# Side-Chain Recognition in a Minibinder for FliW

The target is flagellar assembly factor FliW from an unclassified Candidatus Epulonipiscium.

Target sequence: MFFVILIINFLISKRKDPVMQKIIRFNKGILGFEQYKDYLILEDESNGLYYLQVKEEPRIEFIILEPSLFKIHYDPEIHEDYFNDVQATSVDELVMYVIVKLAKNENDITVNMQAPLLINANKRLGTQVIVEGDKYKTREKLKYLLGGVLC

Starting binder sequence: MPGRTEAEIKEIVKEAREESKKRVKERRERRYKEVGEKYGFTEEEAKDLLIAQYELLFLLRGAAFKRLLEDNPDVDPEEAKEKFIETMDKVPP

Modelled complex:
């Protein structure tokens, strides 16, 4: 009982770590939404999801996940110019997210593994990357990335 | 005592997920109207968004629960199921 409560509460507590409502500037925008440059990263405390929300049009938002949640090793090859977009001198300055494509069936939920987001929170800069090669796809099944069999 | 087999973990996760789905369905329709009013969507659009968001949370928390069982062979599986269900009950569908 104690370990179950602690582990589940640890996951919830990490989601409760409030994302400061810092505006993150995407100077090149996000694919399909290039007109919008200013975004907020928000944690919804009721469900623990993270959102990337367009500041000037809050009804446009993306659900984002850290690839560290996946059982597969996500090791994309990223052109060094993208690090300049976010003024990074080290990868340690960056957090990586992938955008979720929702679906009404869990088997159809996908994530864009070809175009992750790089965020330099200290500089308040973000960029969307097109990873090198064809190893990673724009619509990879999330259920598979999480370890496949849940039922 | 050795850890649980993969088949045992799969069955525990399946039972917990099925029970959570059953408990959630009764409160769904109440939430569709509330969300529609909050975000300026029709009730049908709110329904579709809530179902899709619930499916994502269900998948993520199911995966976390499975890993809990895999990594902690001494956890009482019945207590762990109850906590997973409680966690899902607190999330708006």
């Amino acid at each position: 009982m104690f370990f179950v409560i602690l582990i589940i509460n640890f996951l919830i507590s990490k989601r409760k770590d409030p994302v400061m409502q810092k505006i993150i500037r995407f100077n090149k925008g996000i694919l399909g939404f290039e007109q919008y440059k200013d975004y907020l990263i928000l944690e919804d405390e009721s469900n623990g999801l993270y959102y990337l929300q367009v500041k000037e049009e809050p009804r446009i938002e993306f659900i984002i996940l850290e690839p560290s949640l996946f059982k597969i090793h996500y090791d994309p090859e990223i052109h060094e110019d993208y690090f300049n977009d976010v003024q990074a001198t080290s990868v340690d300055e960056l957090v990586m997210y992938v955008i979720v494509k929702l679906a009404k069936n869990e088997n159809d939920i996908t994530v864009n593994m070809q175009a992750p987001l790089l965020i330099n929170a200290n500089k308040r800069l973000g960029t969307q990357v097109i990873v090198e090669g064809d190893k990673y796809k724009t619509r990879e099944k999330l259920k598979y990335l999480l370890g496949g069999v849940l039922c | 005592m050795p850890g649980r087999t993969e088949a045992e973990i799969k069955e525990i996760v399946k039972e917990a997920r099925e029970e959570s789905k059953k408990r959630v369905k009764e409160r769904r329709e109440r939430r569709y109207k509330e969300v529609g009013e909050k975000y300026g969507f029709t009730e049908e659009e709110a329904k579709d968004l809530l179902i899709a968001q619930y499916e994502l949370l269900f998948l993520l928390r199911g995966a976390a629960f499975k890993r809990l069982l895999e990594d902690n062979p001494d956890v009482d599986p019945e207590e762990a199921k109850e906590k997973f269900i409680e966690t899902m009950d607190k999330v708006p569908p």

All structures and binding outcomes here are predicted rather than measured.

## Round 1: F41L + E55S + R61K

F41L + E55S + R61K outperforms the starting binder in silico and becomes the working design. On binder helix 2, E55 lies close to the similarly charged target E106. Serine still touches E106 and hydrogen-bonds to the target's K104 backbone, plausibly relieving repulsion. It cannot take sole credit, although binder K61 only grazes target N47 and loop residue L41 makes no steady contact.

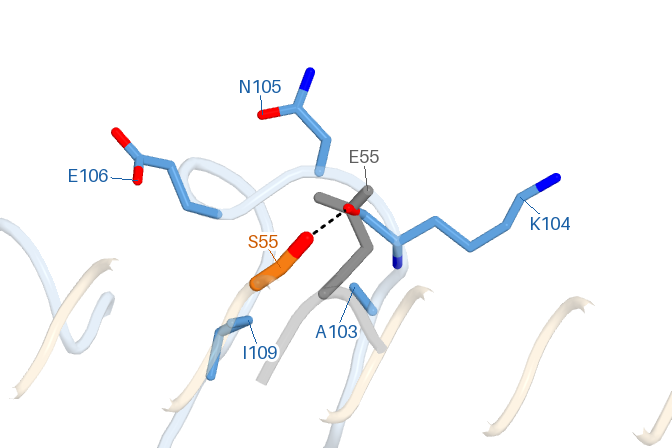
E55S beside target K104, N105 and E106, with the old side chain gray, the new one orange and target residues blue. Here and below, any dashes link polar atoms that lie close in one sampled model; a bond that most other predictions lack is treated as absent in the text.

## Round 2: G36A + K66V + P77A

G36A + K66V + P77A is predicted to boost binding and is carried forward. Binder K66, on helix 2, has no steady partner at this stage, whereas valine rests against target V149 and L150. Matching these nonpolar groups may explain the gain, though the alanines, which lack target contacts, could contribute indirectly.

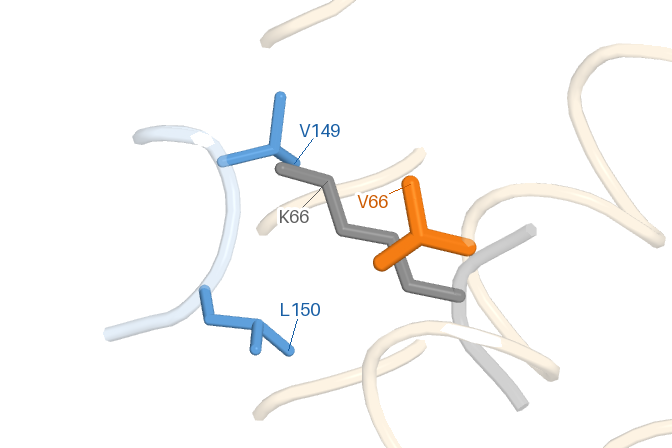
K66V with target V149 and L150.

## Round 3: L57F + E70Y

L57F + E70Y is expected to hurt greatly and is discarded. Binder L57 touches target N47 and L49, but the bulkier phenylalanine keeps only N47. Tyrosine at binder position 70 gives up the salt bridge to target K71. The binder shifts, and either mutation could be responsible.

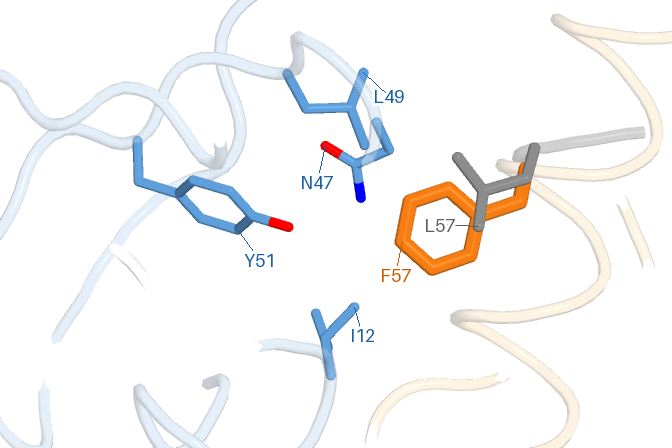
L57F among target I12, N47, L49 and Y51.

## Round 4: G40L + L57M

In silico, G40L + L57M underperforms the working design, which stands. Methionine retains leucine's partners, target N47 and L49, and binder loop position 40 stays off the target. A salt bridge from binder K21 to target E106 disappears, but the local contacts do not explain the decline.

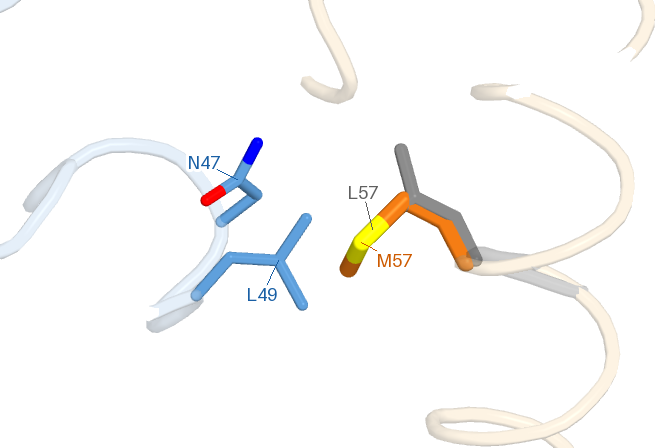
L57M beside target N47 and L49.

## Round 5: Y39M + L60M

Y39M + L60M leaves predicted binding about level and is not adopted. On helix 1, binder M39 keeps target I8 but loses I7. Binder M60 meets target L65 and L146 as leucine does, suggesting that this patch accepts a flexible hydrophobe of similar size.

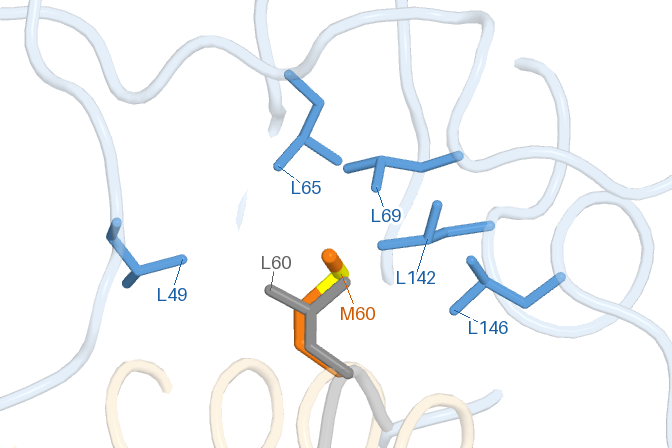
L60M near target L65, L69 and L146.

## Round 6: R17A + L41P + E70R

R17A + L41P + E70R is predicted to diminish binding and is dropped. Alanine removes the salt bridge from binder R17 to target E106, while arginine at binder position 70 replaces attraction to target K71 with a like-charge encounter. The binder moves. Poorer charge pairing is a likely cause, though the loop proline may also matter.

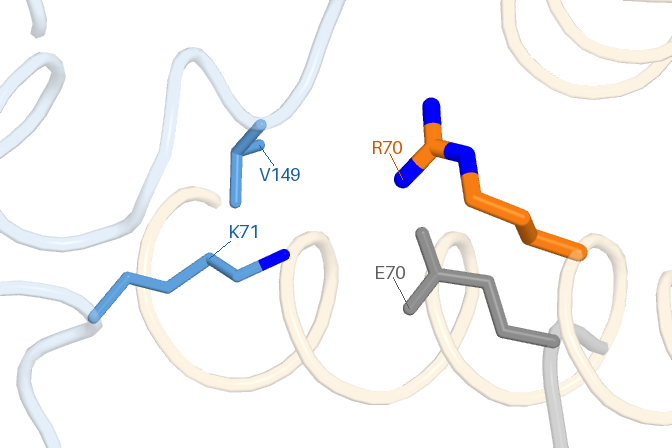
E70R with target K71 and V149.

## Round 7: S55W + V66Y + R67Q

S55W + V66Y + R67Q underperforms by a wide margin in silico and is set aside. Tryptophan keeps the bond to the target's K104 backbone and adds contact with N105, but binder Y66 loses target L150. Glutamine trades binder R67's hydrogen bonds to the target backbone at L69 and L146 for one to K71. Added bulk and lost anchoring may both drive the accompanying displacement.

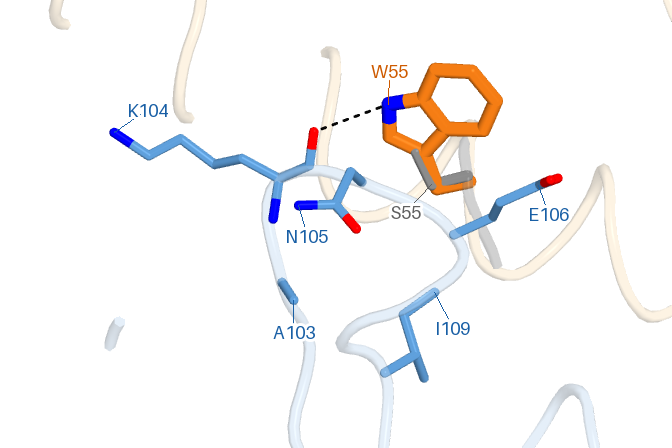
S55W beside target K104, N105 and E106.

## Round 8: K21L + L57Q + L59Y

K21L + L57Q + L59Y is expected to hurt severely, so the working design stays. Binder L21 cannot form lysine's salt bridge to target E106, and Q57 sets a polar amide against target L49. Tyrosine at binder position 59 keeps target I109, L142 and K143 but exchanges E106 for L150 as the binder repositions, perhaps because the ring fits poorly.

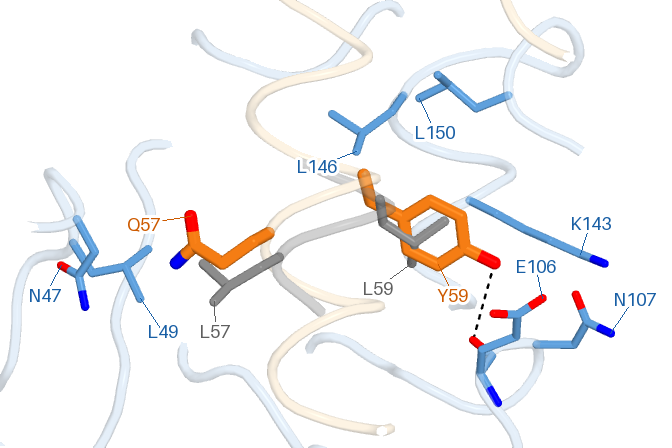
L59Y and L57Q with target N47, L49, E106, K143 and L150.

## Round 9: L41F + L59G

Predicted binding is sharply diminished by L41F + L59G, which is rejected. Binder position 41 has no steady contact either way. Glycine makes a backbone hydrogen bond to target E106 but abandons leucine's packing against E106, I109, L142 and K143. The vacated space probably accounts for much of the loss.

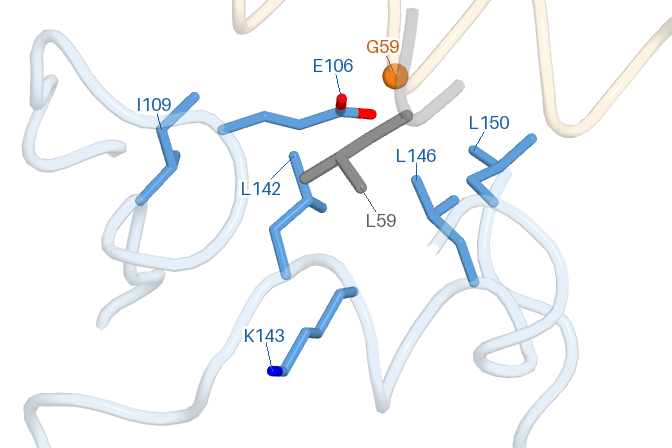
L59G amid target E106, I109, L142 and K143.

## Round 10: D48H + S55E + A63G

D48H + S55E + A63G underperforms in silico and is not kept. Histidine replaces binder D48's salt bridge to target K104 with a hydrogen bond, E55 returns negative charge beside target E106, and G63 loses alanine's contact with target L146. The binder shifts, and each mutation offers a plausible cost.

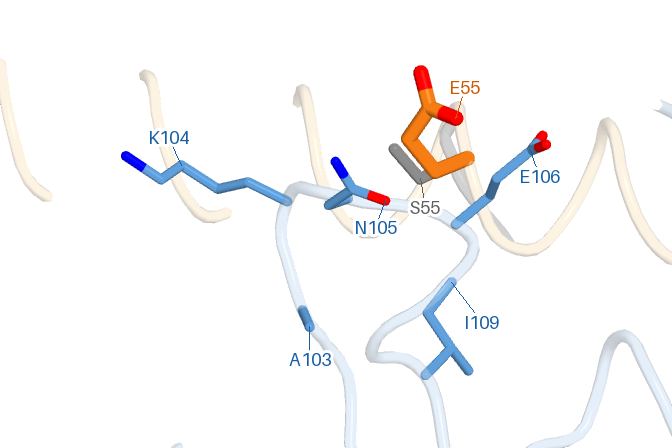
S55E near target K104, N105 and E106.

## Round 11: K10M + V13I + I51V

K10M + V13I + I51V is expected to hurt and goes no further. On binder helix 1, M10 loses lysine's contacts with target V149 and C151, while position 13 skims target V149 instead of L150. Binder V51 still touches target K104. Losing the lysine contacts may matter, but that effect is not isolated.

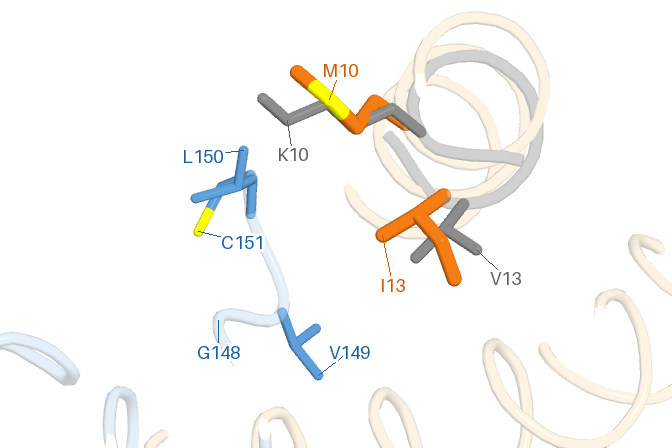
K10M and V13I beside target V149, L150 and C151.

## Round 12: L49A + A52G + A63P

L49A + A52G + A63P is predicted to diminish binding greatly and is discarded. Binder A49 loses target V4, G52 only brushes target L102 and A103 where alanine sits against them, and P63 meets target C151 instead of L146. Glycine and proline both tend to destabilize helices, so a disturbed helix 2 may underlie the altered placement.

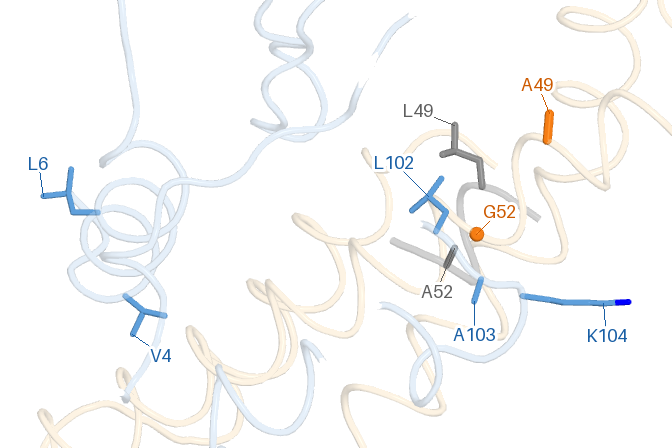
A52G and L49A with target V4, L102 and A103.

## Round 13: E6I + L59E + V66S

With E6I + L59E + V66S, the binder heavily underperforms in silico, and the working design is retained. Binder E59 loses target I109 and L142 and brings like charge near target E106, apparently a poor substitute for a hydrophobe. Binder I6 and S66 largely relinquish target V149, and the binder settles differently.

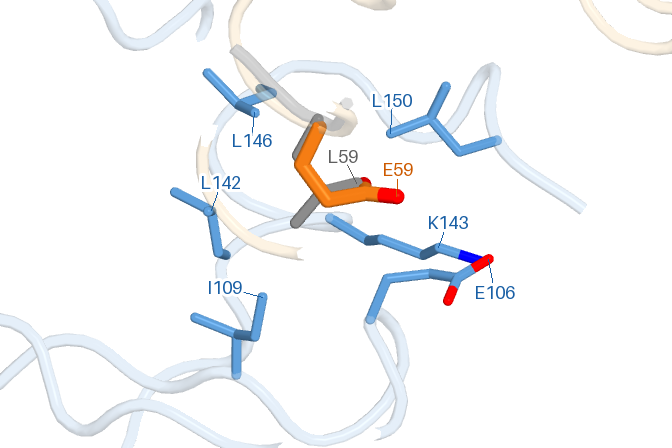
L59E among target E106, I109, L142 and K143.

## Round 14: K38Y + L56F

K38Y + L56F is expected to hurt badly and is rejected. Binder K38 has no steady partner, whereas L56 nestles among target L49, I63, V100, L102 and I109. Phenylalanine may overfill this pocket, but the mutant cannot be placed reliably, so its contacts are unknown.

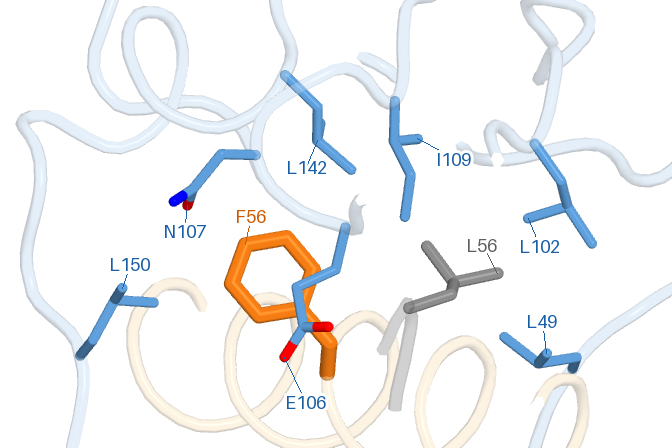
L56F with target L49, L102 and I109.

## Round 15: I51T + G62S

I51T + G62S is expected to help and joins the working design. Threonine preserves isoleucine's contact with target K104, while serine turns glycine's glancing approach to target L150 into steady packing. Replacing glycine may also stabilize helix 2. Binder K21's salt bridge to target E106 is lost, suggesting that it is dispensable.

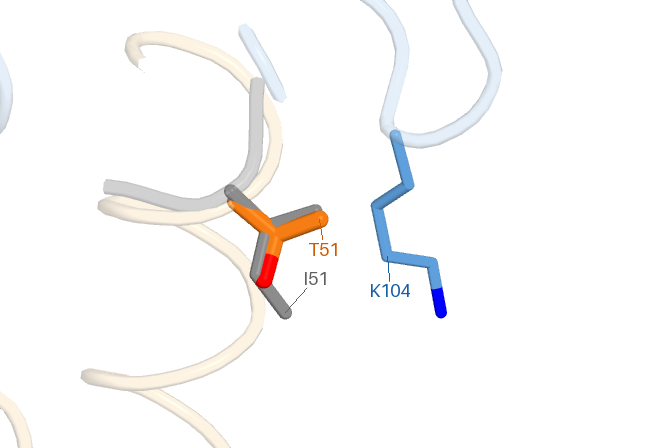
I51T beside target K104.

## What FliW wants from a binder

The best design carries G36A + F41L + I51T + E55S + R61K + G62S + K66V + P77A. It far outperforms the start in silico, with a confidently predicted interface.

Final binder sequence: MPGRTEAEIKEIVKEAREESKKRVKERRERRYKEVAEKYGLTEEEAKDLLTAQYSLLFLLKSAAFVRLLEDNPDVDAEEAKEKFIETMDKVPP

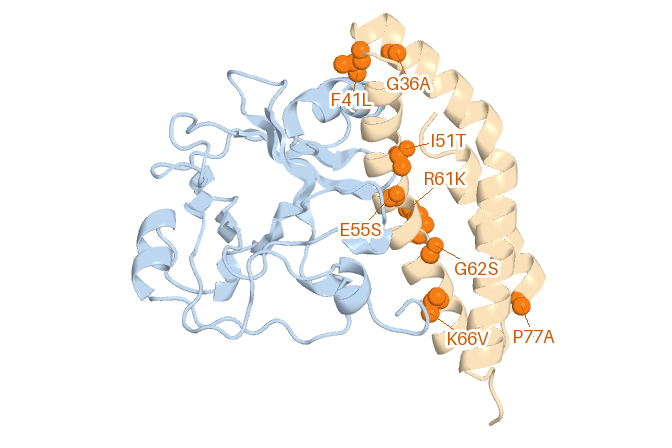
The final complex, with the target pale blue, the binder pale orange and side chains that differ from the start as orange spheres.

The predictions favor an aliphatic core on binder helix 2: L56 in the hydrophobic pocket, L57 against target L49, L59 against target L142, and L60, where methionine seems tolerable, against target L65 and L146. Around it they favor compact binder residues: A52, S55, S62, A63 and V66.

At the rim, the favored design pairs binder R17, D48 and E70 with the opposite charges of target E106, K104 and K71, respectively, while binder R67 bonds to the target backbone. Because the mutations come in groups, individual preferences remain inferences. Even so, the predictions argue against aromatic bulk at binder positions 55, 56, 57 and 59, acids at 55 or 59, positive charge at 70, and new glycine or proline along the binding helix.